# Designing a minibinder against fructose-bisphosphate aldolase

How can a small protein grip a helical surface that mixes greasy side chains with charges of both signs? It must cover the nonpolar atoms without crowding them, and leave the charged groups either wet or suitably paired. That is the problem posed by this site on fructose-bisphosphate aldolase from Lachnospiraceae.

Target sequence: MVIALKNILDIAESKNMAIAAFNATSLEGIMAVIEAAQEEDTPVILQFANAAHGKYVPLDTIGRVMVMLAEEAKVPVCVHLDHGDNFDEIKKALDIGFSSIMYDGSALSFKENVANTIYAKVLADQYAAGVEAELGAMGAEGAEDNIMGAYTDPELAKIFVEETGIDALAASFGTVHGIYKSEPKLDFERIEKIRELTGVPVVMHGGSGISDGDFRKCIDRGVRKINFYTYAAKFAGDAIRQMAADTSGNLYSHDIFVQARQSMKQTYKDAIKIFKNR

Starting binder: MSKKELEFKLDLAELKIKIIIKLINNPDKDDEKIEKAARKYYEHFVKKKENLQKELDKFKEEEK

Predicted structure:
Amino acid sequence: MVIALKNILDIAESKNMAIAAFNATSLEGIMAVIEAAQEEDTPVILQFANAAHGKYVPLDTIGRVMVMLAEEAKVPVCVHLDHGDNFDEIKKALDIGFSSIMYDGSALSFKENVANTIYAKVLADQYAAGVEAELGAMGAEGAEDNIMGAYTDPELAKIFVEETGIDALAASFGTVHGIYKSEPKLDFERIEKIRELTGVPVVMHGGSGISDGDFRKCIDRGVRKINFYTYAAKFAGDAIRQMAADTSGNLYSHDIFVQARQSMKQTYKDAIKIFKNR
Amino acid sequence: MSKKELEFKLDLAELKIKIIIKLINNPDKDDEKIEKAARKYYEHFVKKKENLQKELDKFKEEEK
């Protein structure tokens, strides 16, 4: 059953949990996401990052399979375009039947990010689809911070949401792209202030290296969507390597795909259990 | 509202007008609903710009 971004995040808000947002790059990946969500009896966000993963499979192809299988799912599924990088791609995802899109203007000036997010919002509204956007280092960070994307300014976040009307805000509060230099230090109070001032759910990007306890603290303060993919892909690769080492005869591709699907499913179930915030 | 805040909001209104014109002029836009919605946003942003300009003009009068 396909549902819009606002509706799935309202469920998360009512239960003080975060919805897992899992990227898929294959049929087996889609099935693993949906099966994990059904076995855990929870809503899920099924997403595709065309800019990063379109080289593996075209949006037009995988997106149609995503919508089809989400419609048949026994749990609510939000079908989401992750990190939308141009308006034509966003329009295409909406035409396919995606119930949510992200416009990623985080590298733009504040004013340009607002304006471009409005373009995306006007498009998405015509499909009754939700909009996520991102506000990062382009806020009023102190002079001591020389790294773009460090922490989101809650007062600027308030203005951004008021001017754009988005449904969810991806914010920076200590997570970074890539590998952490040391143990991550998250600004949990900033999450809470952003949630209070904007009135919308907070989205967490870049969870690699975050402890279970820190995930729960983020959720308690207003994170309602957590993007998670890399460990699932890595662990599936590890499982395939072990399968190859253990196989003395023919190794058929369909057996590899089944192994990858089962590995990803288990990783997704483990993440869902943490994000339920019990 | 301060003069700086008015100038900031005026700049923002200009960018909103520019981006909505881009949407109206998109050649792949065959959907009548999208065009109609975009033209409503255009009218709204133009009106907002006019109101902000009037408020800014009050500061110019005070500077005389």

All structures and binding outcomes here are computed, and none is measured. The binder has 64 residues and meets the target with two helices joined by a loop. Every residue named with a number above 64 belongs to the target, and the rest belong to the binder. Each variant is built on the running best, initially the starting binder, and compared with it.

## Lys16→Arg + Lys33→Arg + Ala38→Arg + Phe45→Met

Problem: Do these substitutions, spread over both helices, undermine what the running best does well?

Solution: Yes, predicted binding falls sharply, and the variant is dropped. Lys16 lies against target Ile118 and forms a salt bridge with Glu163, while Phe45 also covers Ile118. Lys33 and Ala38 only graze Gln126 and Val122, respectively. Arginine may be too bulky at 16 or 38, but the variant has no reliable modelled position to show this.

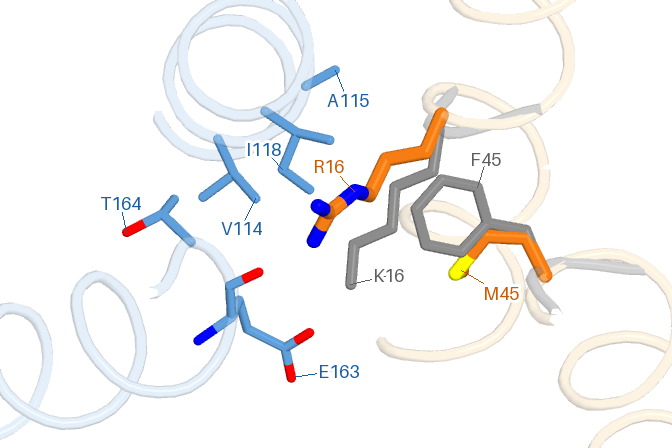
Lys16→Arg and Phe45→Met overlaid on the earlier pose near target Ile118 and Glu163, with old side chains gray, new ones orange and target residues blue. Only one of the repeated predictions is pictured each time, with dashes for its possible hydrogen bonds; the text follows the consensus of the predictions, so the two can differ.

## Ile19→Val + Lys33→Met + Ile34→Tyr

Problem: What is the net effect on binding of altering both helices this way?

Solution: A large predicted loss, so nothing is kept. Val19 retains target Ala115 and Tyr119 but no longer reaches Phe87 or Asn116. Met33 settles against Gln126 and Tyr127. Tyr34 trades contact with Lys91 for packing and a hydrogen bond with Tyr127, while binder Lys22 leaves Tyr119. New contacts evidently do not guarantee a better fit; the ring at 34 may be hard to accommodate.

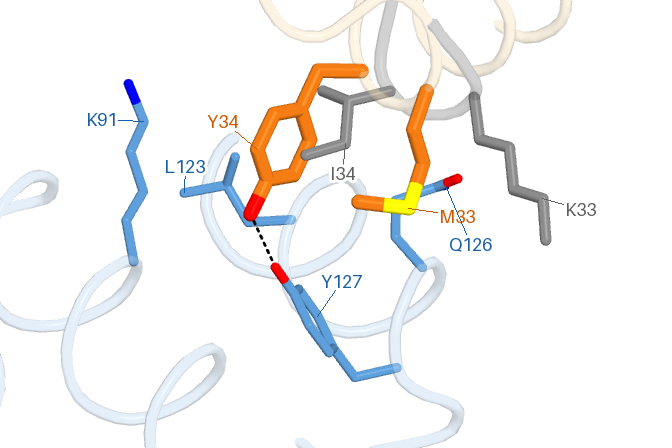
Ile34→Tyr and Lys33→Met beside target Lys91, Leu123, Gln126 and Tyr127.

## Lys9→Ile + Ile20→Val + Leu23→Phe + Asp28→Val

Problem: Judge this variant of the first helix and loop: does binding drop?

Solution: Yes, it is predicted to drop steeply, and the running best stays. Ile9 cannot make lysine's salt bridge to target Glu163, and Val20 loses a faint touch on Val122. Phe23 keeps leucine's partners, but binder Lys22 and Asn26 both lose hold of Tyr119. Val28 removes a like charge near Asp88 and meets Lys91, yet that apparent relief seems outweighed.

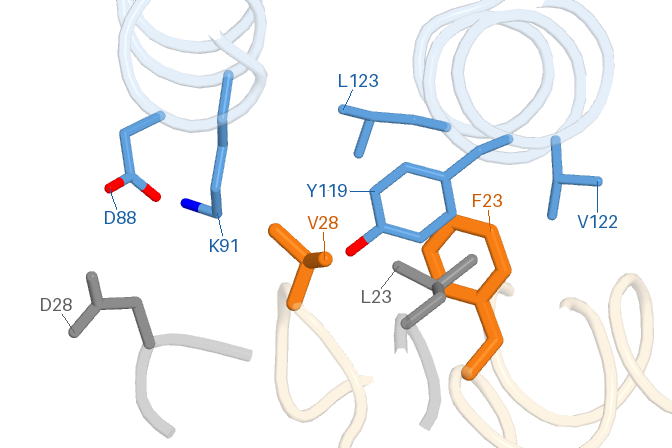
Leu23→Phe and Asp28→Val near target Asp88, Lys91, Tyr119, Val122 and Leu123.

## Asp11→Phe + Leu15→Ala + Ile19→Val + Lys48→Leu

Problem: Do these helical substitutions undermine the running best?

Solution: No, the variant keeps pace in the prediction, though it is not adopted. Phe11 and Ala15 still rest on target Lys111, while the salt bridges from 11 to Lys111 and from 48 to Glu163 vanish. Both therefore look dispensable. Val19 again gives up Phe87 and Asn116, which suggests that it does not by itself explain the earlier loss.

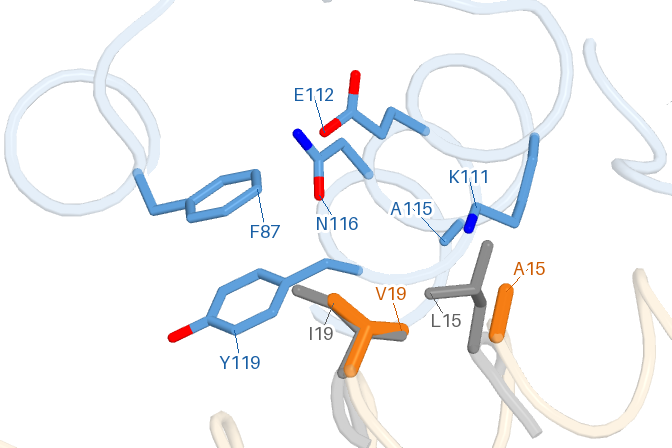
Ile19→Val and Leu15→Ala facing target Phe87, Lys111, Ala115 and Tyr119.

## Lys9→Arg + Leu15→Met + Lys33→Ile

Problem: What is the net effect of these changes along the two helices?

Solution: A net gain in predicted binding, making this the running best. Lys9 pairs only with target Glu163, whereas Arg9 bridges both Glu162 and Glu163 and lies against Ile159. Its broad guanidinium group suits neighbouring carboxylates. Met15 extends from Lys111 to Glu112, and Ile33, like the lysine, just brushes Gln126. Arginine is a plausible contributor, but is not tested alone.

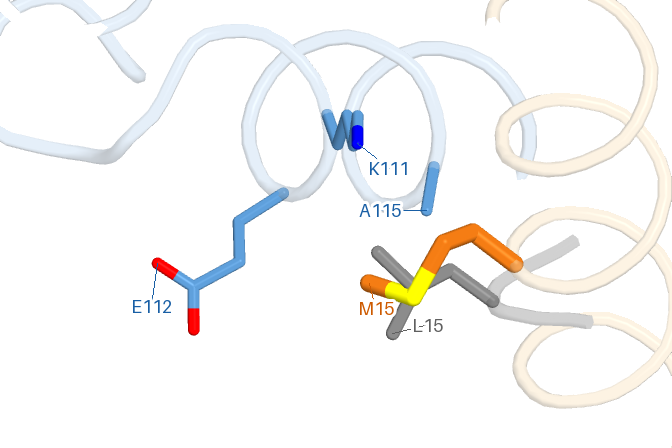
Leu15→Met beside target Lys111, Glu112 and Ala115.

## Phe8→Leu + Met15→Ala + Ile19→Ala + Ile20→Val

Problem: Judge this variant with smaller side chains on the first helix: does binding drop?

Solution: No, predicted binding climbs, and all four substitutions carry forward. Leu8 keeps target Phe110 and Ile159 but releases Lys111. Ala15 retains only Lys111, Ala19 only Ala115, and Val20 skims Ile118 and Val122. Meanwhile, binder Glu5 reaches Ile159 and Lys16 reaches Val114. Less bulk may let the helix sit more comfortably, with alanine's strong helical preference also helping.

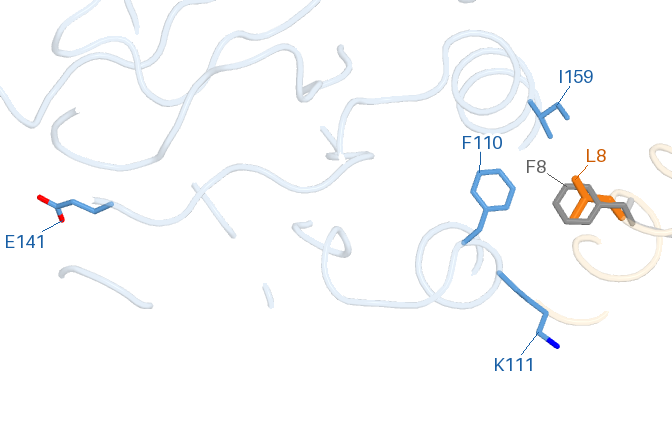
Phe8→Leu near target Phe110, Lys111 and Ile159.

## Lys22→Gln + Asn26→Asp + Gln53→Lys

Problem: Do these polar exchanges in the helices undermine the running best?

Solution: No, computed binding is about level, and the running best stays. Gln22 rests on target Tyr119 as lysine does. Asp26 turns a marginal contact with that tyrosine into a hydrogen bond, but brings negative charge near Asp88, so the effects may cancel. Binder Lys29 gains contacts around Phe87 without an overall benefit, and position 53 remains off the interface.

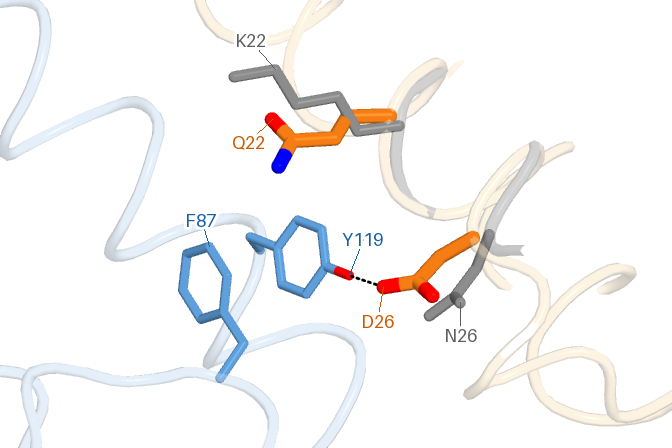
Asn26→Asp and Lys22→Gln beside target Phe87 and Tyr119.

## Ala19→Glu + Leu23→Glu + Asp31→Glu + Lys48→Glu

Problem: What is the net effect of placing these glutamates in the helices and loop?

Solution: A large loss in expected binding, and the variant is set aside. Leu23 covers target Tyr119, Val122 and Leu123; Glu23 abandons the latter two and meets Phe87. Glu19 stays against Ala115. Stripping water from carboxylates at such nonpolar spots is probably costly. Glu31 gains a salt bridge to Lys91 but approaches Asp95, while Glu48 replaces attraction to Glu163 with repulsion.

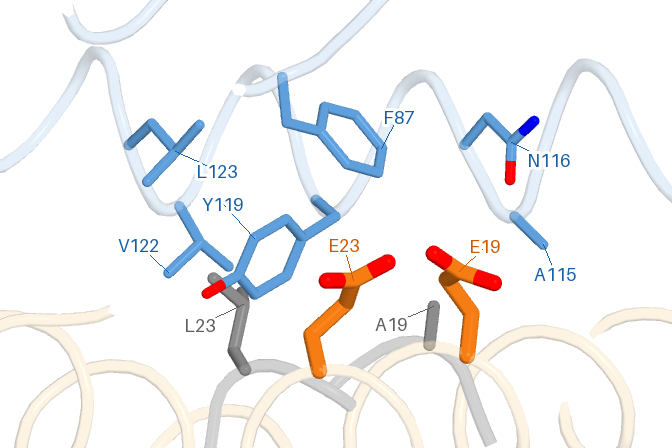
Leu23→Glu and Ala19→Glu facing target Ala115, Tyr119, Val122 and Leu123.

## Ala13→Val + Pro27→Met + Glu35→Leu + Ala37→Gly

Problem: Judge this variant of the loop and flanking helices: does binding drop?

Solution: No, it climbs in the prediction, and this becomes the running best. Pro27 has no lasting target contact, but Met27 lies against Lys91, whose hydrocarbon stem suits a flexible nonpolar partner. Val13 and Leu35 stay clear of the target, and Gly37 loosens contact with Gln126. Binder Ile34 gains Tyr127 while leaving Lys91, Tyr41 gains Asp125, and Glu5 and Leu8 lose some packing. This rearrangement prevents crediting any single substitution.

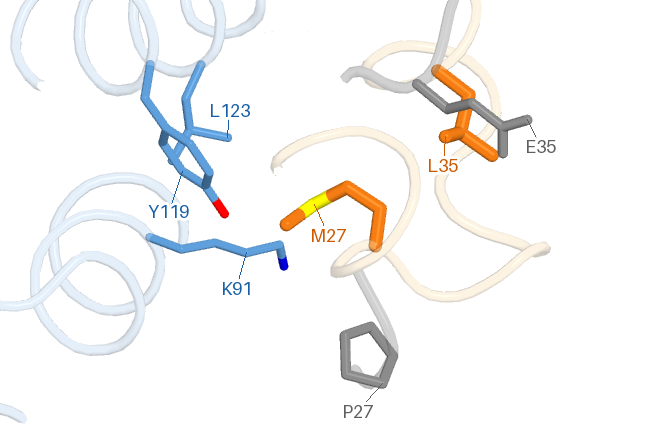
Pro27→Met and Glu35→Leu, with the old binder overlaid on the new pose, and target Lys91, Tyr119 and Leu123.

## Leu12→Asp + Lys16→Arg + Ile34→Trp

Problem: Do these changes to both helices undermine the running best?

Solution: Yes, severely by prediction, so they are discarded. Leu12 nestles among target Phe110, Lys111, Val114 and Glu163, a setting likely to disfavor aspartate. Lys16 contacts Val114, Ile118 and Glu163, and Ile34 fits against Leu123, Gln126 and Tyr127. Larger replacements could crowd both spots, although no dependable complex emerges to check this.

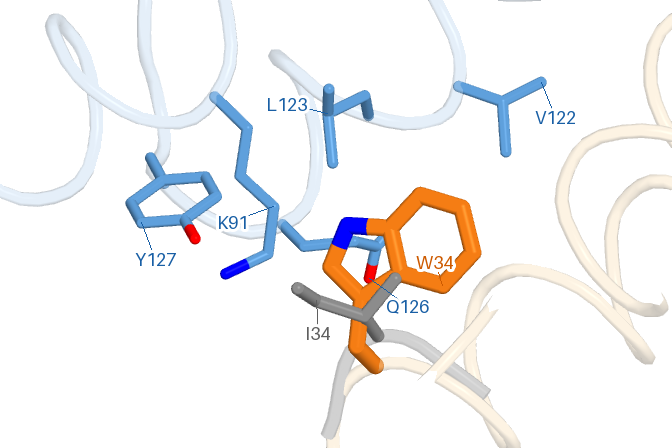
Ile34→Trp overlaid on the earlier pose near target Leu123, Gln126 and Tyr127.

## Leu8→Glu + Arg9→Ile + Leu23→Glu + Phe45→Leu

Problem: What is the net effect of this set of helical substitutions?

Solution: A large predicted loss, leaving the running best unchanged. The binder's placement becomes uncertain, so the explanation rests on the old contacts. Ile9 cannot pair with target Glu162 or Glu163, and Glu23 again puts charge where leucine covers a greasy patch. Leu45 offers Ile118 less surface, while Glu8 replaces a residue that only grazes Ile159.

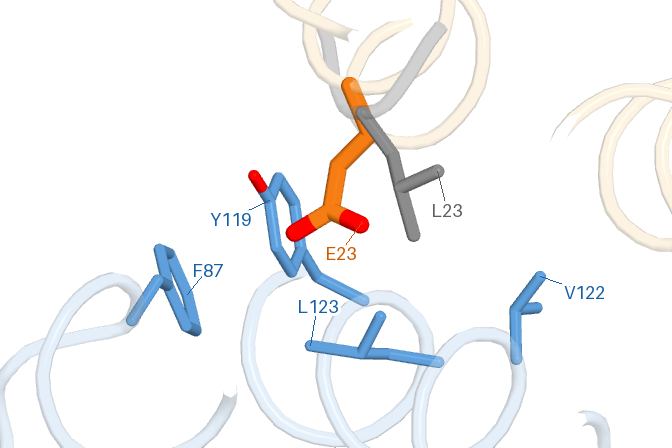
Leu23→Glu overlaid on the earlier pose near target Tyr119, Val122 and Leu123.

## Lys22→Val + Asp31→Asn + Lys48→Ser

Problem: Judge this variant, with a charge removed from each helix and the loop: does binding drop?

Solution: No, modelled binding holds steady, and the variant is not carried forward. Val22 reduces packing on target Tyr119 to a light touch, Asn31 skims Lys91 as aspartate does, and Ser48 loses an already faint contact with Glu163. These charges appear to contribute little.

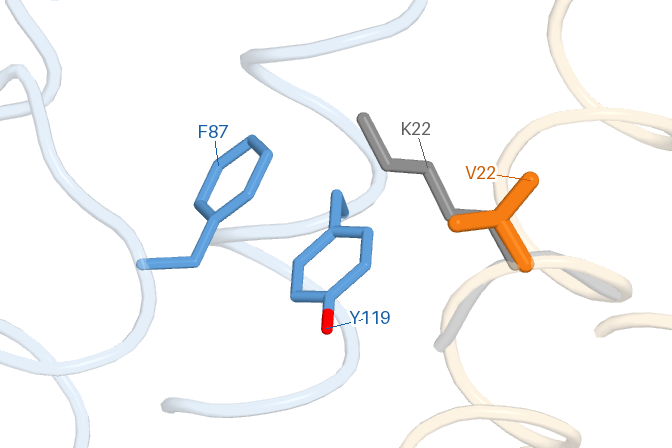
Lys22→Val beside target Phe87 and Tyr119.

## Ala19→Phe + Val20→Trp + Leu23→Tyr

Problem: Do these aromatic rings on the first helix undermine the running best?

Solution: Yes, predicted binding is far weaker, and none is kept. Ala19 sits against target Ala115, Val20 skims Ile118 and Val122, and Leu23 covers the patch around Leu123. Three large rings probably hold the helices apart, though without a trustworthy modelled complex this remains an inference.

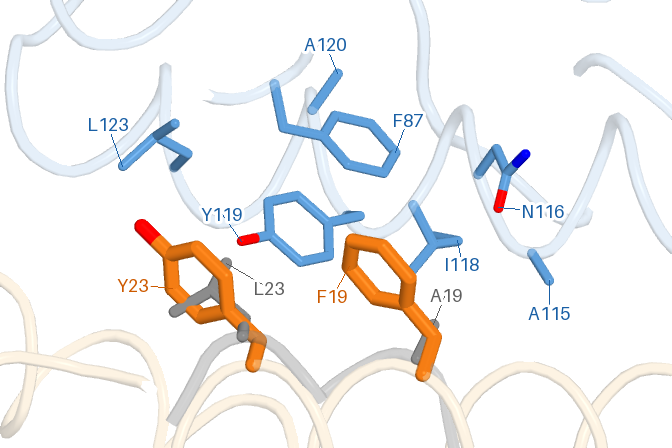
Leu23→Tyr and Ala19→Phe overlaid on the earlier pose near target Ala115, Tyr119 and Leu123.

## Asp11→Glu + Ile33→Arg + Lys48→Glu

Problem: What is the net effect of these charged substitutions in the helices?

Solution: No appreciable effect is predicted, so the running best stays. Glu11 preserves the salt bridge to target Lys111, and Arg33 turns a light touch on Gln126 into a hydrogen bond with its backbone. Glu48 again sits near Glu163. Its tolerance here suggests that the large loss with four glutamates arises mainly elsewhere.

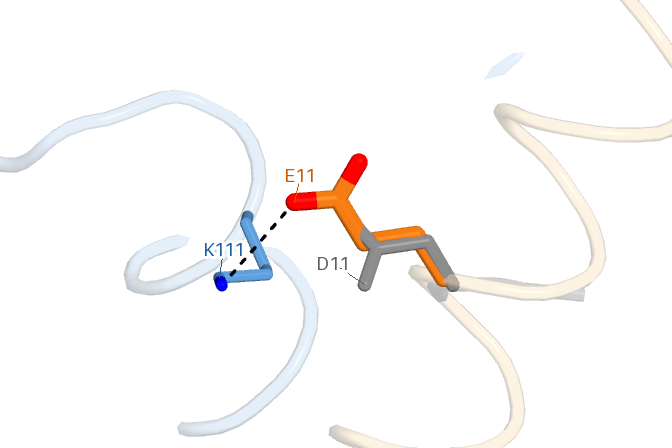
Asp11→Glu beside target Lys111.

## Arg9→Glu + Leu12→Tyr + Leu23→Met

Problem: Judge this variant of the first helix: does binding drop?

Solution: Yes, expected binding plunges, and the variant is dropped. Glu9 would face target Glu162 and Glu163 with a like charge in place of arginine's salt bridges. Tyr12 may overfill leucine's place by Phe110 and Val114, while Met23 is a milder change over Val122 and Leu123. No convincing complex is modelled, and the three effects cannot be separated.

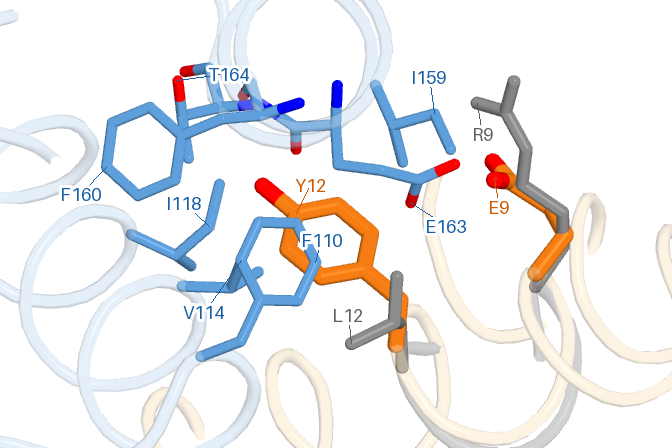
Leu12→Tyr and Arg9→Glu overlaid on the earlier pose near target Phe110, Val114, Ile159 and Glu163.

## The best design

The overall best is the Ala13→Val + Pro27→Met + Glu35→Leu + Ala37→Gly variant, which also inherits Leu8, Arg9, Ala15, Ala19, Val20 and Ile33. It has a confidently modelled interface and far better predicted binding than the start.

Final sequence: MSKKELELRLDLVEAKIKAVIKLINNMDKDDEIILKGARKYYEHFVKKKENLQKELDKFKEEEK

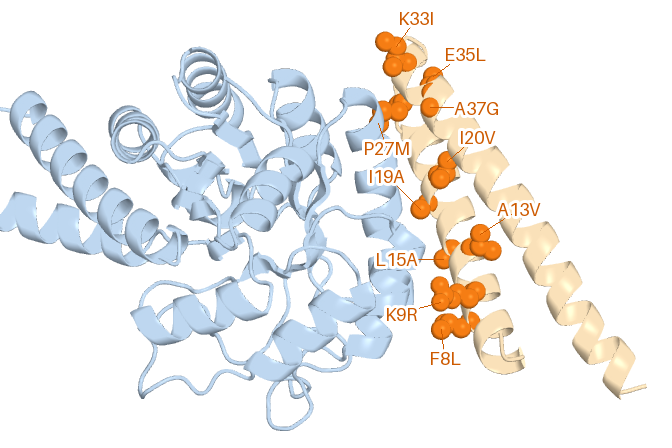
The final complex, with the target pale blue, the binder pale orange and side chains that differ from the start as orange spheres.

## What this target wants

The predictions favor moderate nonpolar side chains at the main packing sites: binder Leu12 against target Phe110 and Val114, Leu23 over Tyr119, Val122 and Leu123, and Ile34 beside Leu123 and Tyr127. Phe45 and Tyr41 cover Ile118 and Val122, and Met27 reaches Lys91. Small residues suit 15, 19 and 20.

They also favor positive charge facing target Glu162 and Glu163, supplied by Arg9 and Lys16. Positions 11, 22, 33 and 48 appear more forgiving.

The choices to avoid are acids at 9, 12, 19 or 23, loss of the charge at 9, arginine at 16, and aromatic rings at 12, 19, 20, 23 or 34. Each appears only in variants with much weaker predicted binding, but always alongside other substitutions, so its individual cost remains uncertain.